User: What is the target, and what kind of site does it offer?

Reply: It is a TonB C-terminal domain-containing protein from Phyllobacterium, possibly just one domain of it. The site spans the edge of a β-sheet and a neighbouring helix.

User: Here is the target sequence: MSQLRCLALLGCLIVSPALAAEETCGKSEPIFSTRAIGEALLACWLRPHGADDMGVTLRFALRRDGTVIASPRVTYRTPGGDRVVKEAFVSSAMETVNKAVPLAISPELGEIIAGKPLTVIFSDGVDVRISSGY

The starting design is a 73-residue minibinder: RRRRRRFRFFAFRRRRPIIYLFLPEGEFGENEEDFQEFLEELRENMRENGDDELLSPVDNEEFARFLFRQMLA

Here is the predicted structure of the unmutated complex.
């Protein structure tokens, strides 16, 4: 009697919640701080293969409701490198913003940040590349 | 006395990739005086956030100037 009930409970627990996490990146919790915006973006970012020593800067602003005011503008991309990989890196940054918005911005944070241009740098080794001077 | 902050800066790392985020709260011009103030504010932001492991990249002048240019763009 007791063993059958324990097995049924274990079966229910196994079915639970693992399948939802990836699709809710950046959207499952209210955002109360500017730091949490960056955490949401990081959680949604899937870096493409072979993107060593790359960086992309996006500039965009948010509405109070957490949507972008306009499509992010690319203001920097690392010169050189494989063109296809570089385009994939830029696309990964843009998709990160698309997946994360609308951000669940609290009313208080929205008052602080609405309309202000955010500058967001997506980097895989850009600091090393820049620091080397070559 | 604490100075009025002219930007908010955050660095985010999960495994290998890094995100840097700037929110402007004041204005900077493209000049050496403003760069030196930016650098001091950047270091204060990173200490405040407990990001001592990340201070090494911003101690490099060329990378700090890169970050400044990104924020101004």
């Amino acid at each position: 009697m007791s063993q059958l009930r324990c097995l049924a409970l274990l079966g229910c627990l196994i079915v639970s919640p693992a399948l939802a996490a990836e699709e809710t990146c950046g959207k499952s919790e209210p955002i109360f701080s500017t730091r949490a915006i960056g955490e949401a973006l990081l959680a949604c970012w899937l870096r493409p293969h072979g993107a060593d020593d790359m960086g992309v800067t996006l500039r965009f602003a948010l509405r109070r409701d957490g949507t972008v005011i306009a499509s992010p503008r690319v203001t920097y991309r690392t010169p050189g490198g494989d063109r296809v990989v570089k385009e994939a890196f830029v696309s990964s940054a843009m998709e990160t913003v698309n997946k994360a918005v609308p951000l669940a911005i609290s009313p208080e944070l929205g008052e602080i940040i609405a309309g202000k241009p955010l500058t967001v740098i997506f980097s895989d080794g850009v600091d090393v590349r820049i620091s080397s001077g070559y | 006395r604490r100075r009025r902050r002219r930007f908010r800066f955050f660095a985010f790392r999960r495994r290998r990739p890094i995100i840097y985020l700037f929110l402007p709260e004041g204005e900077f011009g493209e000049n050496e005086e403003d760069f030196q103030e930016f650098l001091e504010e950047l270091r204060e932001n990173m200490r405040e956030n407990g990001d001592d492991e990340l201070l090494s990249p911003v101690d490099n002048e060329e990378f700090a100037r890169f970050l400044f240019r990104q924020m101004l763009a």

How do they fit together?

Reply: The binder's second strand pairs with the target's edge strand, with backbone hydrogen bonds from binder I18, Y20 and F22 to target S123, I121 and T119. Its first strand lies against the target helix from T34 to L42, and its second helix reaches target T57, R59 and Y76. All structures here, and all verdicts on binding, are computed rather than measured. Each mutant is compared with the baseline, the best design so far.

User: Would the binder bind better or worse after P24→Q?

Reply: Better, by prediction. At the end of the binder's second strand, P24 rests against target P117. Glutamine keeps that contact, adds a backbone hydrogen bond to P117 and also hydrogen-bonds to target R59. Proline has no backbone NH to donate, so replacing it plausibly lets the strand pairing run further. This mutant becomes the baseline.

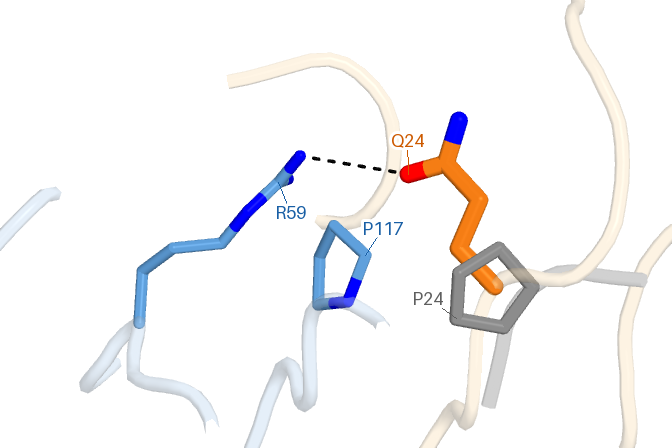
Binder P24→Q beside target R59 and P117, with the old side chain gray, the new one orange and target residues blue. Only one of the repeated predictions is pictured each time, with dashes for its possible hydrogen bonds; the text follows the consensus of the predictions, so the two can differ.

User: What does F12→I do to the strength of the complex?

Reply: Nothing notable is predicted, so the baseline stays. F12, on the binder's first strand, lies over target R35, G38 and E39. Isoleucine trades R35 for L42. Glycine leaves an open spot on the target helix, which either bulky hydrophobic side chain can apparently cover.

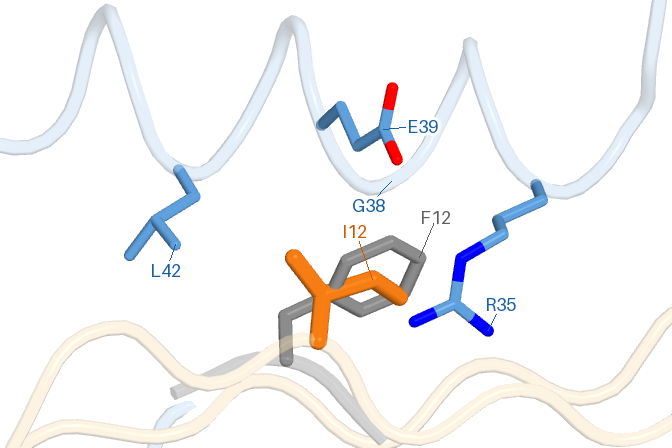
Binder F12→I with target R35, G38, E39 and L42.

User: Is I19→G/D51→E expected to increase affinity for the target?

Reply: No, a large decrease is expected, and the mutant cannot be placed reliably on the target. In the baseline, I19 on the second strand nestles among target L41, L42, W45 and F122, while loop residue D51 only grazes target R35. Glycine would empty that hydrophobic pocket and loosen the strand. It is the likelier culprit, since D51→E keeps its charge, but the edits are not tested separately.

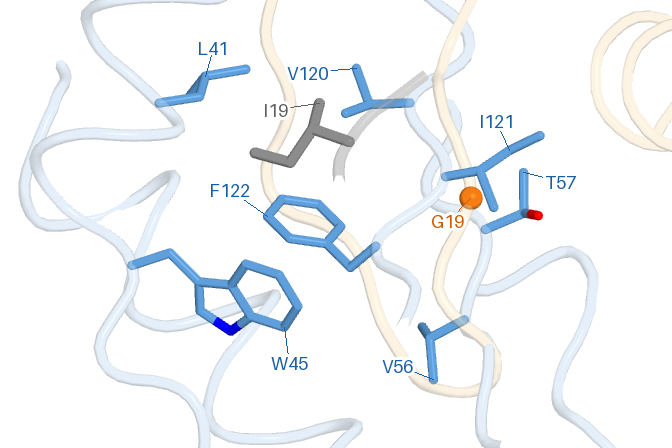
Binder I19→G laid onto the baseline pose, with target L41, W45, V120 and F122 among the residues drawn.

User: Rank L23→V against the baseline: which binds more strongly?

Reply: Neither; they look equivalent in the predictions, and L23 stays. Both side chains reach from the second strand to target T34, I113, K116 and L118. Valine is shorter, but it is hydrophobic and suits strands, which may be enough here.

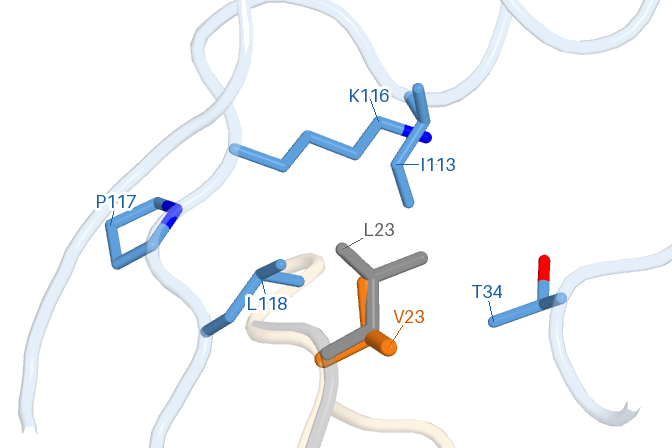
Binder L23→V with target T34, I113, K116, P117 and L118.

User: Better or worse after F10→P/A73→V?

Reply: Much worse, according to the prediction. Proline still touches target T34 and R35, as F10 does from the first strand. At the binder's C-terminus, valine gives up alanine's contact with target T75 and just brushes R59. Binder F12 also loses target R35, and binder M71 loses its backbone hydrogen bond to R59. Proline may distort the strand, but both regions shift, so neither edit can take the blame alone.

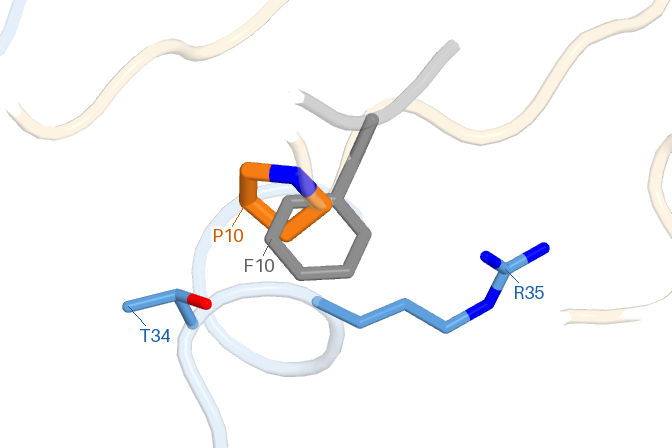
Binder F10→P with target T34 and R35.

User: What does F12→Y do to the complex?

Reply: Its predicted strength hardly changes. Tyrosine keeps the ring over target R35, G38 and E39 and adds hydrogen bonding to the backbone of R35 and G38. The added polarity may only repay the cost of shedding water. The baseline keeps F12.

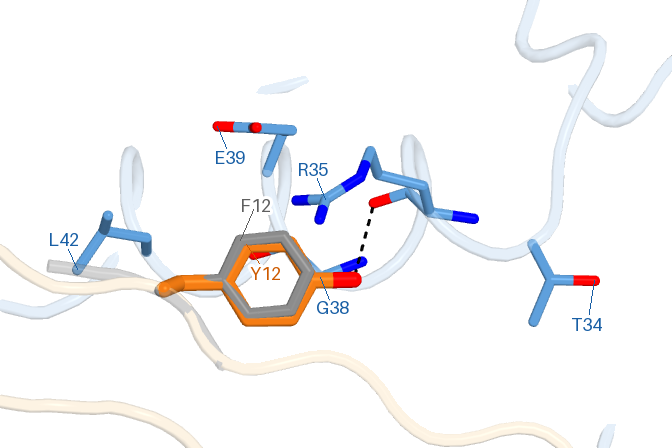
Binder F12→Y with target T34, R35, G38, E39 and L42.

User: Is F10→E expected to raise affinity?

Reply: No change is expected, and the edit is not kept. Like phenylalanine, glutamate lies against target T34 and R35, but it also hydrogen-bonds to T34 and the R35 backbone and forms a salt bridge with R35. These polar interactions seem to make up for the lost ring, so position 10 need not be aromatic.

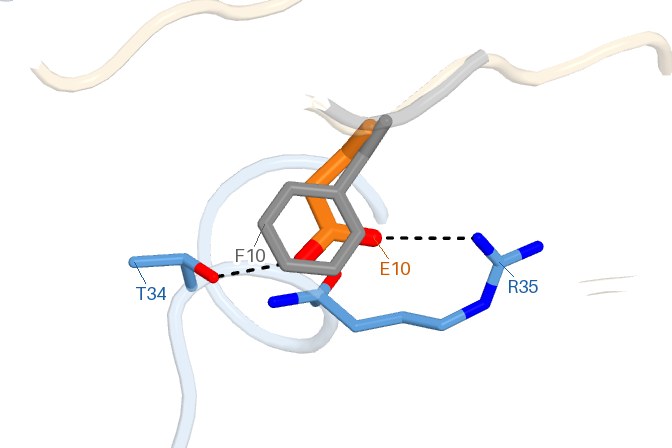
Binder F10→E with target T34 and R35.

User: Which binds more strongly, P17→A/F22→I or the baseline?

Reply: The mutant is predicted to, and it becomes the baseline. At the start of the second strand, P17 makes only glancing contact with target S123 in the outgoing baseline, whereas alanine settles against target W45 and R47. I22 keeps the backbone hydrogen bond that F22 makes with target T119.

Nearby, binder R14 gains a hydrogen bond to the backbone of target L42, and binder R16 gains a salt bridge with target D53, though it also nears the like-charged R47. Binder Q24 loses its bond to target R59. Alanine may relax the entry to the strand, and β-branched isoleucine may steady it, but their shares cannot be separated.

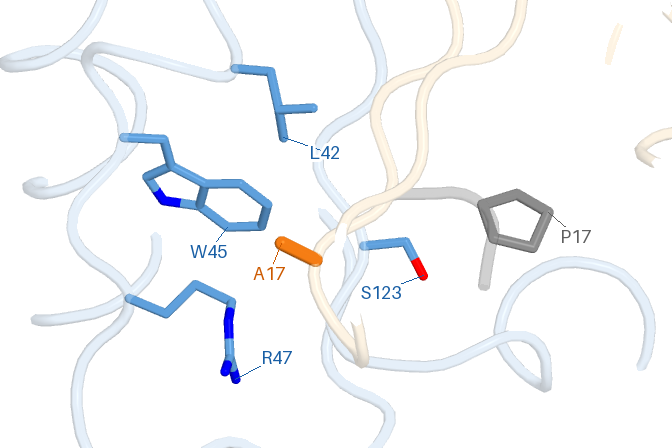
Binder P17→A, with the old binder laid onto the new pose, beside target L42, W45, R47 and S123.

User: Would binding be better or worse after I18→V?

Reply: Neither; it is predicted to be similar, so I18 stays. Valine preserves the backbone hydrogen bond to target S123 and the contacts with G125 and V126. Both residues are β-branched, and isoleucine's extra carbon appears to add little.

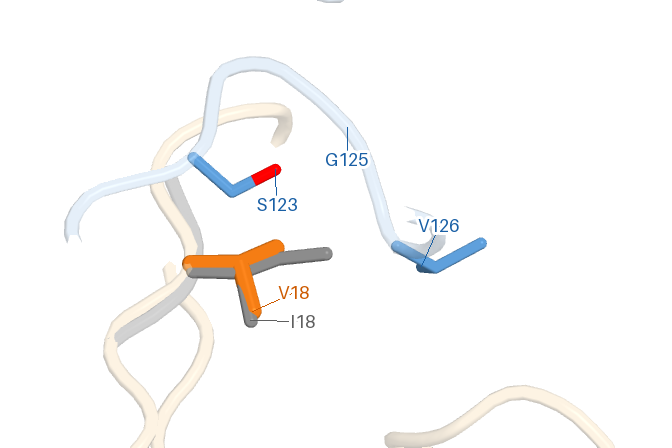
Binder I18→V with target S123, G125 and V126.

User: What does F12→I do on the present baseline?

Reply: Again nothing notable is predicted, and F12 stays. Isoleucine once more covers target G38, E39 and L42 and lets go of R35, so this tolerance survives the changes to the neighbouring strand.

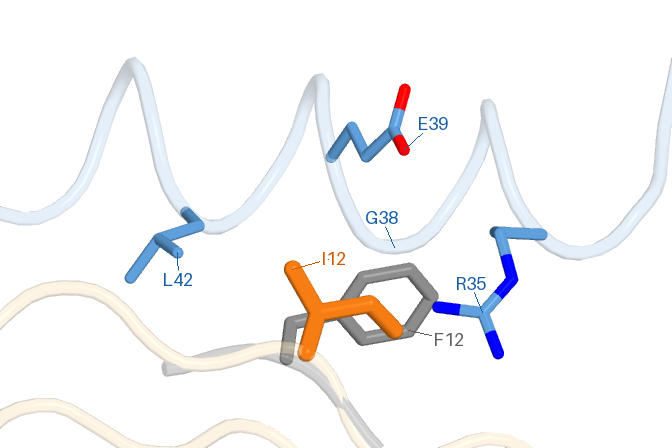
Binder F12→I with target R35, G38, E39 and L42.

User: Should R14→S increase affinity?

Reply: No, it is expected to stay level, and R14 remains. From the first strand, arginine leans on target L42 and hydrogen-bonds to its backbone. Serine keeps the contact but loses the bond, which suggests that neither the bond nor the charge contributes much.

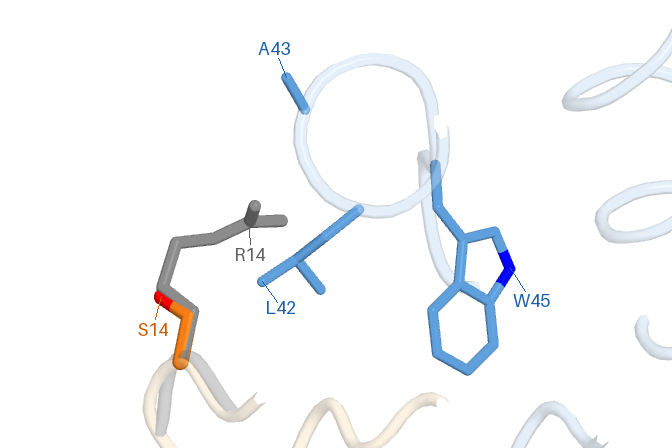
Binder R14→S with target L42, A43 and W45.

User: How does F12→S rank against the baseline?

Reply: The baseline is predicted to bind far more strongly, and no dependable arrangement emerges for the mutant. A small polar serine probably cannot cover target R35, G38 and E39 as phenylalanine does. Since isoleucine and tyrosine both serve, the need seems to be nonpolar bulk, with or without a ring.

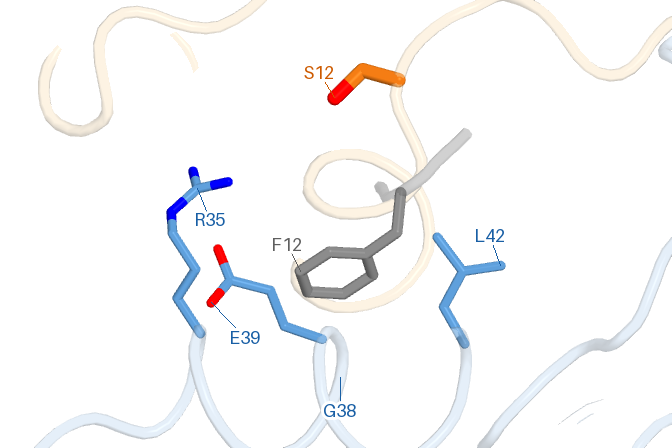
Binder F12→S laid onto the baseline pose, with target R35, G38, E39 and L42.

User: Is binding better or worse after F12→V/I22→L?

Reply: Far worse, the prediction says, with the binder's position left uncertain. Valine may be too short to replace F12 over target R35, G38 and E39. Leucine could still make I22's backbone bond to target T119, but it favors strands less. Either edit, or both, could be responsible.

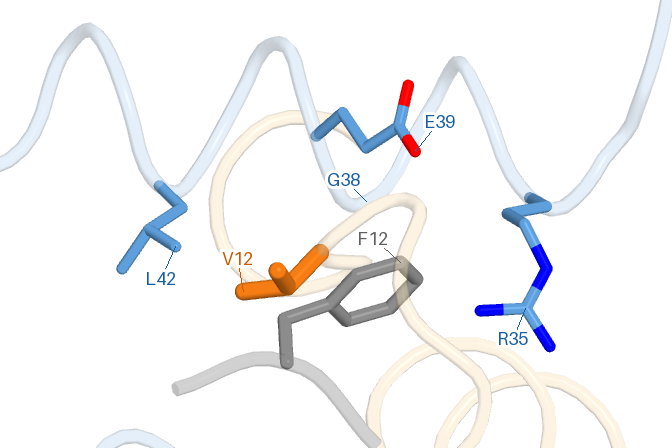
Binder F12→V laid onto the baseline pose, with target R35, G38, E39 and L42.

User: What does R14→S/F63→M do to the strength of the complex?

Reply: The predictions show little effect, so the baseline stands. Serine loses arginine's backbone bond to target L42 and now only skims that residue. On the binder's second helix, methionine keeps F63's contact with target R129 and adds V128. A flexible hydrophobic side chain seems an adequate stand-in for the ring.

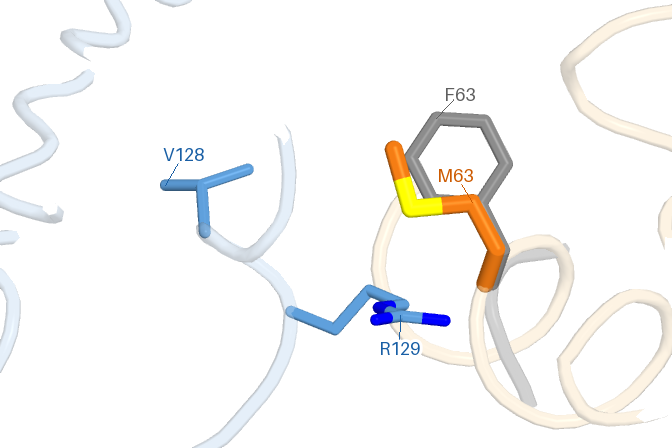
Binder F63→M with target V128 and R129.

User: Is an increase expected from F12→I/F63→M?

Reply: No, similar affinity is expected, and neither edit is kept. I12 again exchanges target R35 for L42, while M63 moves from F63's partner, target R129, to I130. Methionine finds different partners in different mutants, which hints at a loosely defined contact.

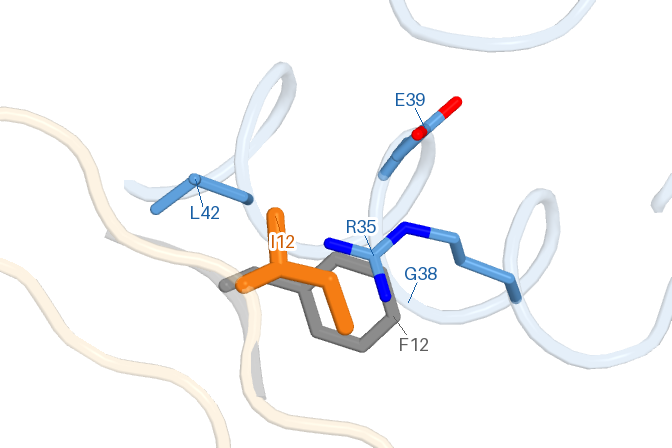
Binder F12→I with target R35, G38, E39 and L42.

User: Which binds more strongly, L23→M or the baseline?

Reply: They are predicted to be on a par, so L23 stays. Methionine meets the same target residues, T34, I113, K116 and L118. With valine also accepted earlier, this patch appears to take hydrophobic side chains of varied length.

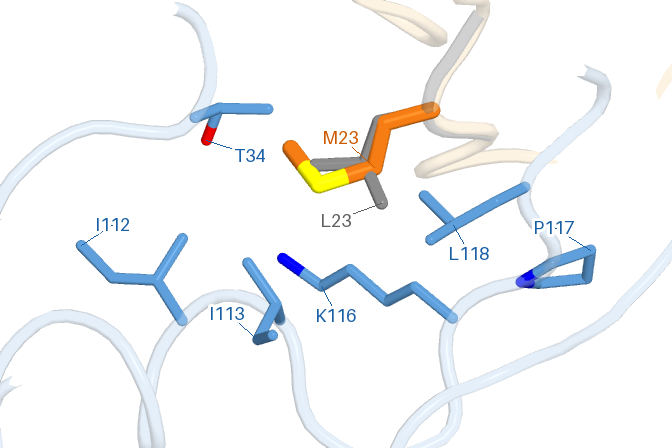
Binder L23→M with target T34, I112, I113, K116, P117 and L118.

User: Would the binder do better or worse after M71→L?

Reply: About the same, by prediction, and M71 stays. This residue on the second helix hydrogen-bonds to target R59 through its backbone, which leucine does equally well. Binder Q24 regains its bond to R59 while binder A73 loses one, with no apparent net benefit.

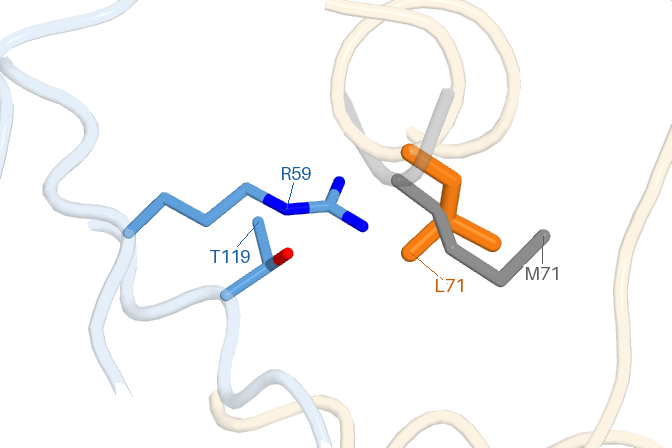
Binder M71→L with target R59 and T119.

User: Which design comes out best overall?

Reply: The one carrying P17→A/F22→I/P24→Q. It is predicted to bind far better than the starting design, and its interface is modelled with confidence.

Its sequence is: RRRRRRFRFFAFRRRRAIIYLILQEGEFGENEEDFQEFLEELRENMRENGDDELLSPVDNEEFARFLFRQMLA

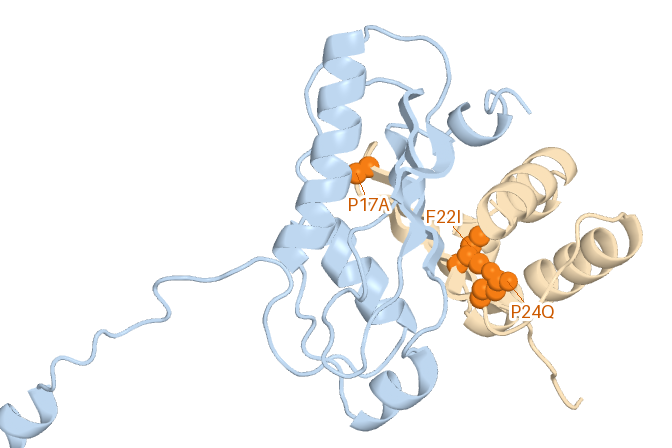
The whole final complex, with the target pale blue, the binder pale orange and the side chains that differ from the start as orange spheres.

User: So what does this target want from a binder?

Reply: The predictions favor a well-formed strand paired along target P117 to S123, through the backbones of binder positions 18, 20, 22 and 24. Both improvements remove a proline from an end of that strand: glutamine is favored at 24, and alanine at 17 together with isoleucine at 22.

They also favor hydrophobic side chains against the target helix. Position 12 needs a bulky one over target G38, such as phenylalanine, tyrosine or isoleucine. Position 19 probably needs one like isoleucine for the pocket at target L41, L42, W45 and F122, while 23 accepts leucine, valine or methionine. Positions 10, 14, 18, 63 and 71 allow some variation, and extra polar contacts at 10 or 12 bring no predicted gain.

The clearest thing to avoid is serine at 12. Glycine at 19, proline at 10 and valine at 12 are also suspect, although each appears only alongside another edit.